Designing a minibinder against a Myxococcia thioredoxin

An arginine in a proline-rich loop marked one side of the binding site on our target, a thioredoxin from Myxococcia. The site continued across helices that mixed hydrophobic and polar side chains. All structures and binding effects here were computed, not measured, and may be mistaken.

The target sequence was: MTTDVKCIKCGEEKPGLAAPPFRPGTKLAPLGAEIQQKICAGCYKDWIAMSVKLVNELRLDTTDPRGQELWLKQMKIFLNLDESSDPWARHLDKRVVVETADGRSITATLIGADDHRLTFSDFDGPVPAGFEVGGNKGAGSLARDAIKTVEPAA

The 77-residue starting binder was: GVLRREIYTLKKGDKLIAELLKDENGKLEMKMRYQRPEPPMEVAAKISFDDDLTEDELLEILKEIGEKMVPLMSMYQ

A model of the two together, with the target as the first chain:
């Protein structure tokens, strides 16, 4: 018998997995337990379907440890289990309102996030201090310490 | 119905089963199933391809995907 979980992927209360997807007693068992506790069975099935498409379309070398690590990272991102200390990266591919440390506000699409910088496209508003223009028109980046807040655009 | 089934035996009796299916409308779909006998767990998903692929092309894709999925499913055992 499965128990309903409040699924962090779809936001609905639905049956979870009846057992952890990864075998107990292994390195990934804690992730498996987390998936069982937080992800409904339907969203995990969606991940299986997505992972097949990713392997096919990206021509991933699944015997290489880097390909395996990438696949695992994609699972965590897809299932909203990437508990990065970076609250802003959850807004990737979304329109955001960025308040800069110098008090300016821009609206843009967040298209990249690394340890040091966020990258945007299609921005509206005046270019803030420290904005480094990218190769494409309407794209650029800001250092994280030049950013005060990033919120979804309404 | 099932047009092709590839069964991959993993460690400890686990299996990965890749199937090519034709539904009642003649549409081709893939089904990927993982079975673990101990402790018991099974998950399956259907995958539809948007491309206008022939049955023979999908059979080759089925084999390639099944073989590529084996190392991914095995590394967590």

The binder met the target's Arg23 loop with strands and loops, and laid its fourth strand, its helix and its tail against the target's helices. Each variant made changes to the template, meaning the best binder so far, initially this one. Only changes that scored above it were carried forward.

The first variant, with phenylalanine in place of Met32, methionine in place of Ile65 and glutamate in place of Lys68, scored below the template. Strand position 32 still touched target Val52, while helix positions 65 and 68 kept their partners, including target Asn56 and Val55. The contacts did not explain the drop.

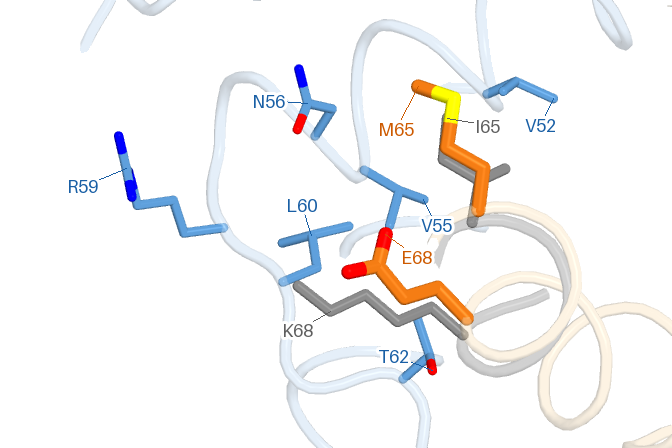
Glutamate in place of Lys68 and methionine in place of Ile65 near target Val52, Val55 and Asn56, with old side chains gray, new ones orange and target residues blue. The close-ups each come from a single predicted structure, whose polar contacts are dashed; only those that persist from model to model count as bonds in the text.

Glutamate in place of Lys12, isoleucine in place of Lys68 and alanine in place of Pro71 scored far below the template. Loop residue Lys12 had rested against target Arg23, and both helix residues had met target Thr62. No reliable complex emerged to show new contacts.

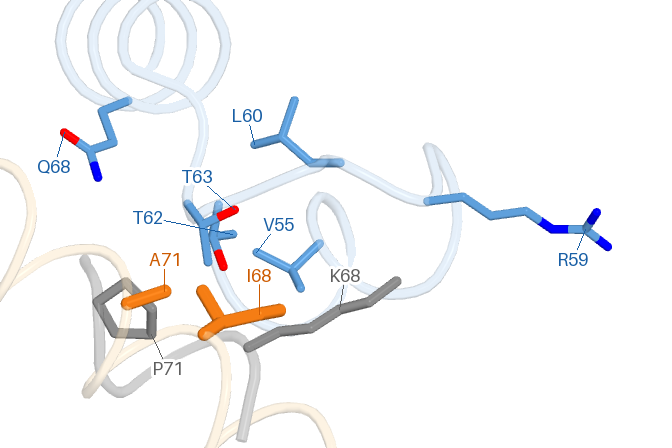
Isoleucine in place of Lys68 and alanine in place of Pro71, overlaid near target Val55 and Thr62.

With serine in place of Ala45, phenylalanine in place of Lys68, glutamate in place of Met69 and methionine in place of Tyr76, the binder scored far below the template. Its placement was uncertain. Met69 had covered target Val52 and Val55, where burying a charge may have been costly.

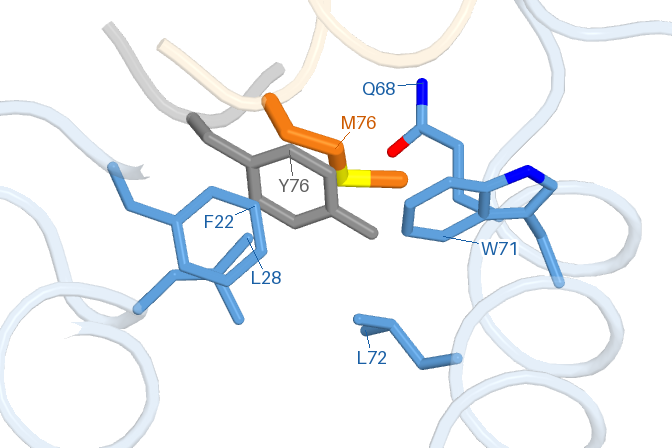
Methionine in place of Tyr76, near target Phe22, Leu28 and Trp71.

Phenylalanine in place of Ile65, histidine in place of Pro71 and leucine in place of Tyr76 scored far below the template. Position 65 traded target Asn56 for Val55, the histidine added target Thr63, and tail position 76 traded target Phe22 for Leu72. Binder Ala45 lost target Ala49, so the bulkier helix residues may have disturbed the strand's fit.

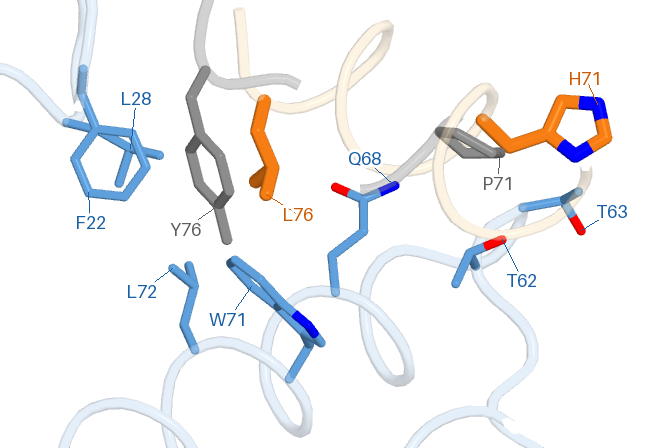
Leucine in place of Tyr76 and histidine in place of Pro71, near target Leu28, Thr62 and Trp71.

Next came glutamate in place of Lys12, glycine in place of Ala44 and glutamate in place of Lys68, which scored below the template. Glu12 removed a like-charge pairing with target Arg23, and Glu68 formed a salt bridge with target Arg59. Both looked helpful, but glycine, which only grazed the target, may have loosened the fourth strand.

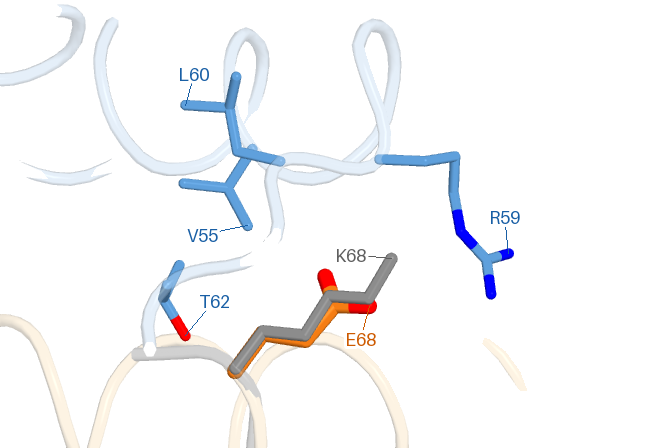
Glutamate in place of Lys68, near target Val55 and Arg59.

Tryptophan in place of Arg36, aspartate in place of Glu38 and serine in place of Ile47 scored far below the template. Arg36 had hydrogen-bonded to the backbone of target Pro20, and Ile47 had covered target Ala49, Val52 and Lys53. A small polar serine would probably cover less, though no dependable structure was available to check.

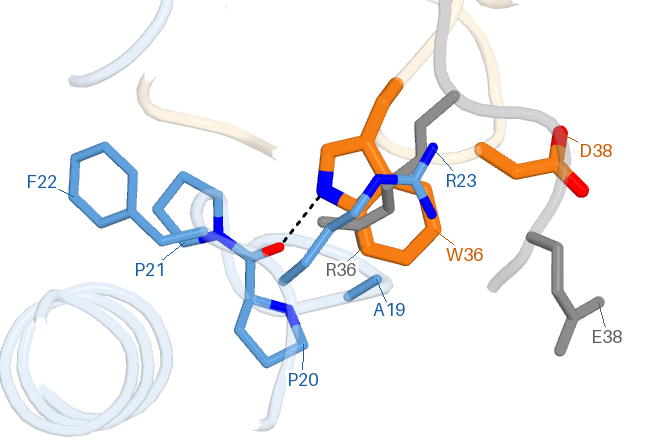
Tryptophan in place of Arg36 and aspartate in place of Glu38, near target Pro20 and Arg23.

A variant with alanine in place of Glu38, glutamate in place of Pro39 and phenylalanine in place of Tyr76 scored far below the template. It could not be positioned with confidence. Glu38's backbone had bonded to target Arg23 and Pro39 had touched target Pro24, so losing the rigid proline may have unsettled this binder loop.

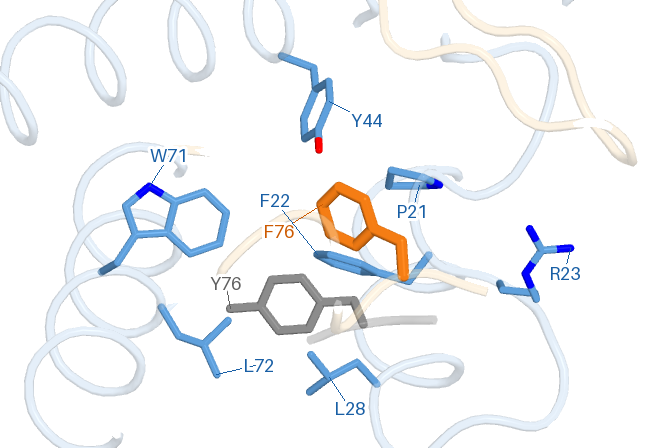
Phenylalanine in place of Tyr76, overlaid near target Phe22 and Trp71.

Arginine in place of Lys11, leucine in place of Arg36 and methionine in place of Lys68 scored far below the template. The arrangement was unresolved, but leucine's side chain could not have reproduced the hydrogen bond from the third strand to target Pro20.

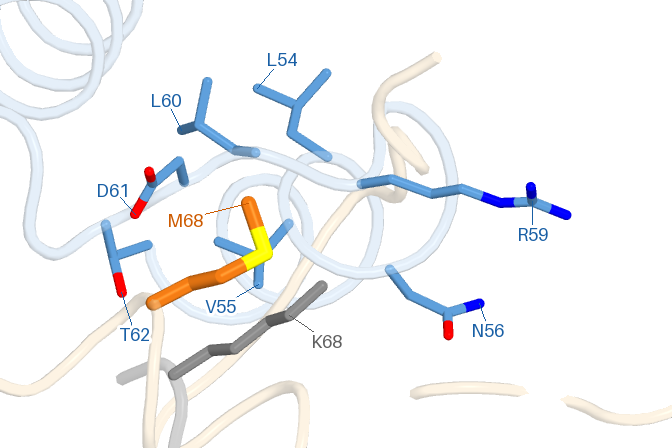
Methionine in place of Lys68, overlaid near target Val55 and Thr62.

Pairing glycine in place of Arg36 with asparagine in place of Val43 gave a variant that scored far below the template. No trustworthy complex was predicted. One change removed the side chain reaching target Pro20, and the other made a hydrophobic neighbor of target Tyr44 polar. Either could have mattered.

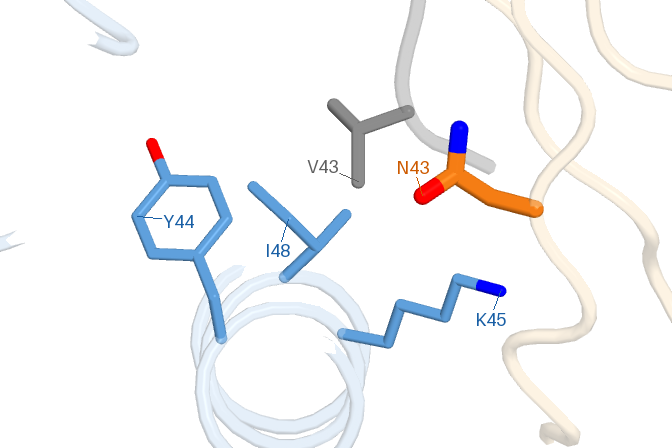
Asparagine in place of Val43, overlaid near target Tyr44.

Asparagine in place of Lys12 and leucine in place of Lys68 scored below the template. Asn12 only brushed target Arg23, while Leu68 kept target Val55 and Thr62. Binder Tyr76 left target Phe22 and gained Thr26 and Lys27. This mixed exchange offered no clear cause.

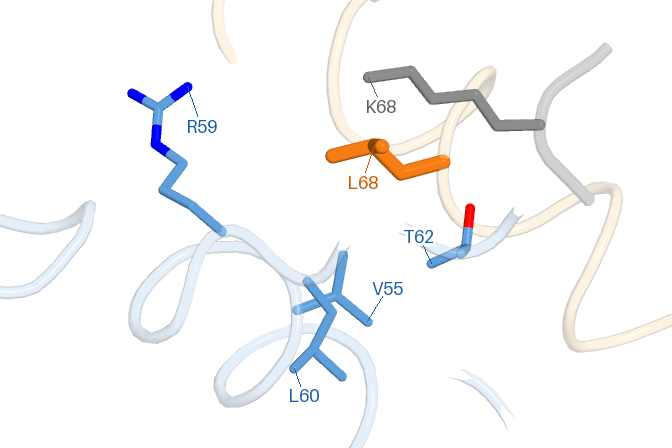
Leucine in place of Lys68, near target Val55 and Thr62.

With valine in place of each of Ile47, Ile65 and Lys68, and lysine in place of Tyr76, the binder scored far below the template. Its position was doubtful. Shorter valines may have covered target Val52 and Val55 poorly, and valine generally suits helices badly.

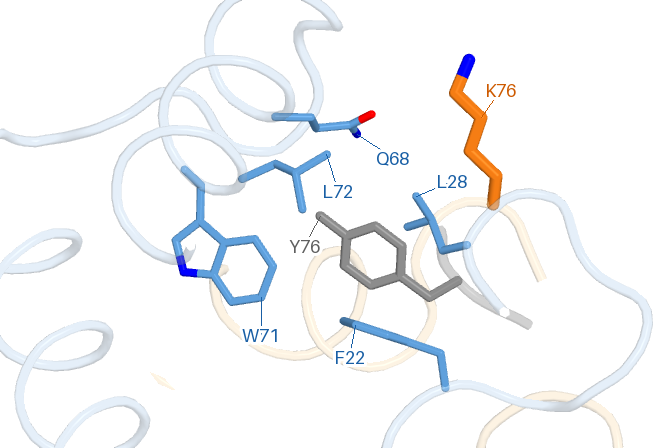
Lysine in place of Tyr76, overlaid near target Phe22, Leu28 and Trp71.

Phenylalanine in place of Met32 and leucine in place of Ala45 scored far below the template. Ala45 had nestled among target Lys45, Ile48 and Ala49, where leucine may have been too large, although the new geometry was unclear.

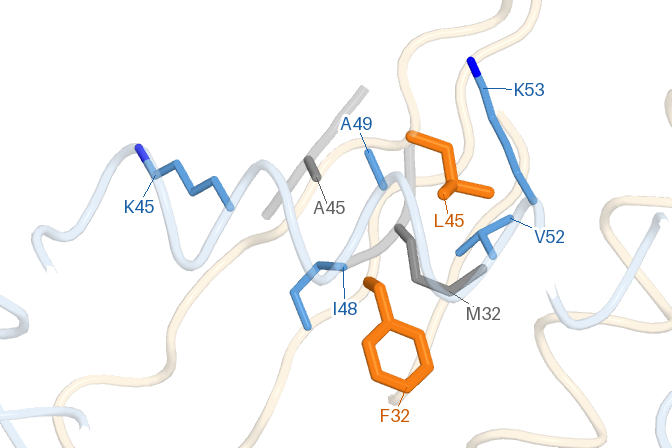
Leucine in place of Ala45 and phenylalanine in place of Met32, overlaid near target Ala49 and Val52.

Aspartate in place of both Glu38 and Lys46, leucine in place of Val43 and tyrosine in place of Phe49 scored about level with the template, which stayed. Asp38 kept the backbone bond to target Arg23, and Leu43 still met target Tyr44. Asp46 gained a salt bridge with target Lys45, perhaps offset by lost packing against target Asn56.

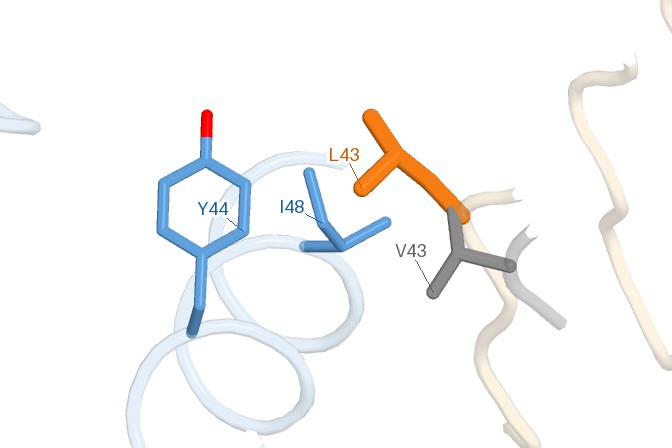
Leucine in place of Val43, overlaid near target Tyr44 and Ile48.

Arginine in place of Lys11, serine in place of Ala44 and leucine in place of Ala45 scored far below the template. No convincing complex formed in the prediction. The first two positions had hardly touched the target, again suggesting crowding at position 45.

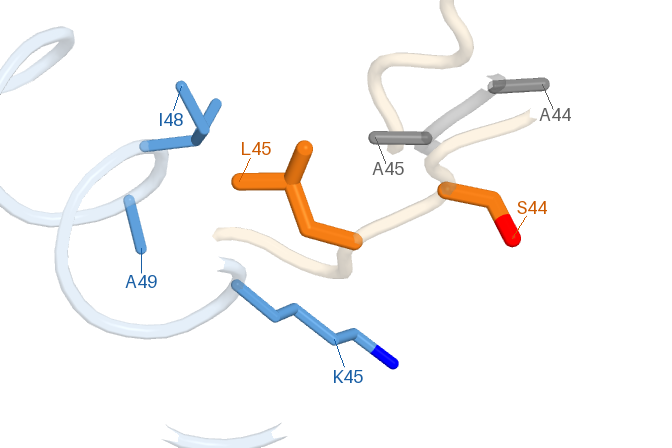
Leucine in place of Ala45 and serine in place of Ala44, near target Lys45, Ile48 and Ala49.

A variant with valine in place of Ile47, alanine in place of Leu72 and isoleucine in place of Met75 scored below the template. Val47 kept its partners and Ile75 reached more of the target, but helix position 72 lost target Gln68 and Trp71. Alanine was probably too short there.

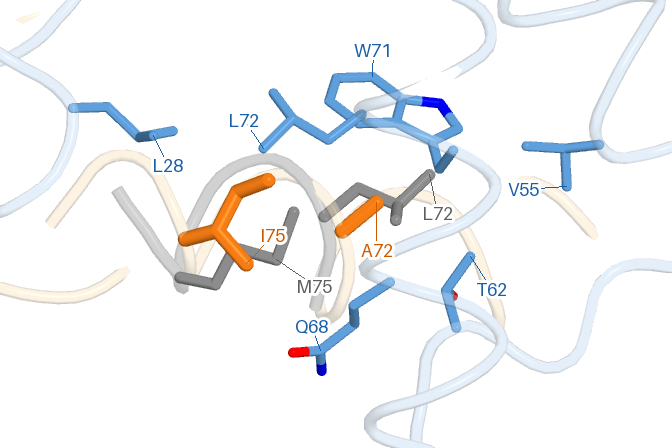
Isoleucine in place of Met75 and alanine in place of Leu72, near target Gln68 and Trp71.

Alanine in place of both Pro39 and Tyr76 scored below the template. The binder loop lost target Pro24 and Glu38's bond to target Arg23, again hinting that proline shaped it. Ala76 gave up target Leu28 and Trp71 but made a backbone hydrogen bond with Arg23.

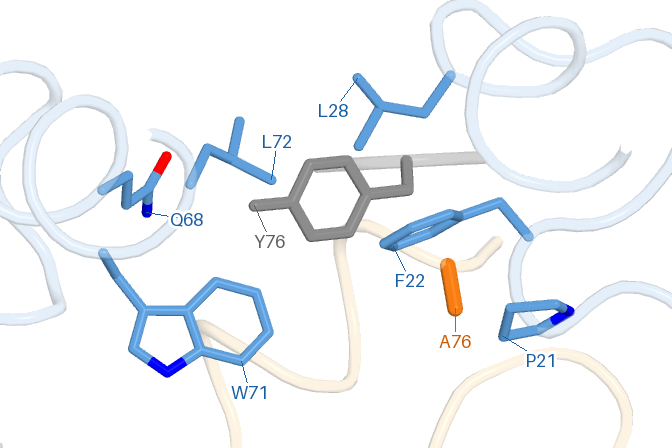
Alanine in place of Tyr76, near target Phe22, Leu28 and Trp71.

Isoleucine in place of Gln35 and arginine in place of Glu60 scored above the template and were carried forward. Neither position steadily touched the target, before or after, though Tyr76 gained a backbone hydrogen bond to target Thr26. The effect was probably indirect, perhaps through a steadier third strand or helix.

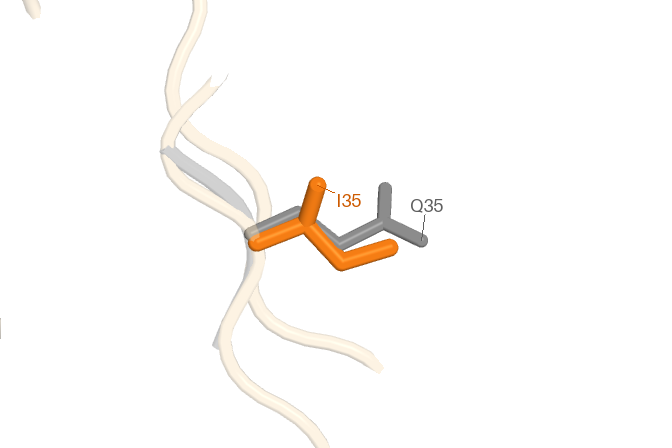
Isoleucine in place of Gln35, with no target residue close enough to draw.

With arginine in place of Glu64, leucine in place of Met75 and glycine in place of Tyr76, the next variant scored above this new template and replaced it. Helix position 64, previously unengaged, hydrogen-bonded to target Asn56. Leu75 kept target Gln68, Trp71 and Leu72. Gly76 exchanged tyrosine's contacts for a backbone bond with target Arg23, which its flexibility may have eased.

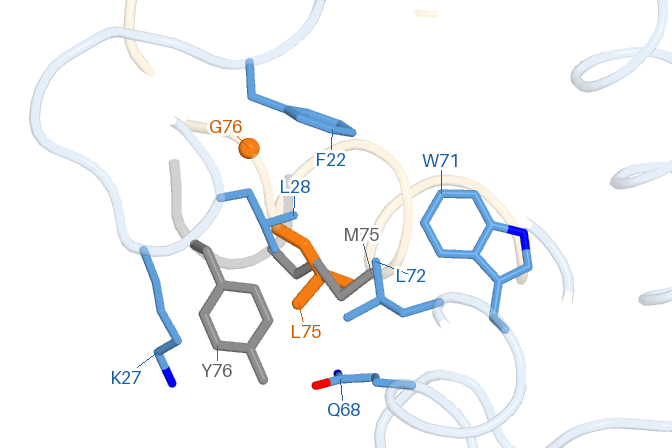
Leucine in place of Met75 and glycine in place of Tyr76, near target Leu28, Trp71 and Leu72.

Leucine in place of each of Met41, Ile61 and Ile65, with phenylalanine in place of Met73, scored above the template and was kept. Strand residue Leu41 still covered target Ala19 and Pro21. In the helix, Leu61 still grazed target Asn56, Leu65 lost target Val52, and Phe73 reached target Ile48, where methionine had made no lasting contact. That hydrophobic addition may have helped, as may new tail hydrogen bonds to target Pro21 and Thr26.

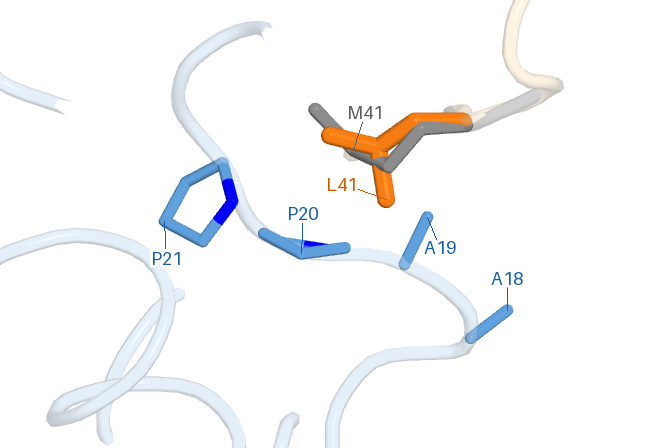
Leucine in place of Met41, near target Ala19 and Pro21.

This variant was the best overall and scored far above the start, with a confidently predicted interface. Its sequence was: GVLRREIYTLKKGDKLIAELLKDENGKLEMKMRYIRPEPPLEVAAKISFDDDLTEDELLRLLKRLGEKMVPLFSLGQ

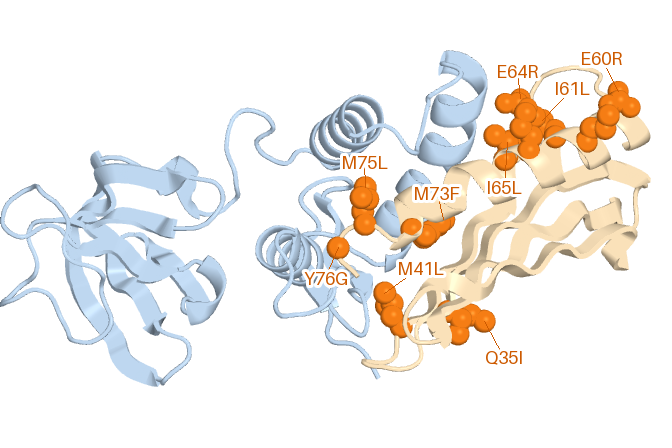
The final complex, with the target pale blue, the binder pale orange and side chains that differ from the start as orange spheres.

Because changes came in groups, the lessons for single positions remained inferences. At the target's Arg23 loop, the predictions favored a hydrogen-bonding arginine at binder position 36 and a rigid proline at 39, alongside Asp14's salt bridge. Along the fourth strand, they favored a small residue at 45 between hydrophobic ones at 43 and 47.

Against the target's helices, they favored sizable hydrophobic side chains at binder positions 69, 72, 73 and 75, with arginine at 64, lysine at 68 and proline at 71, followed by a tail offering backbone hydrogen bonds. They argued against bulk at 45, charge at 69, polar residues at 43 or 47, shortening Leu72, and giving up Arg36 or Pro39.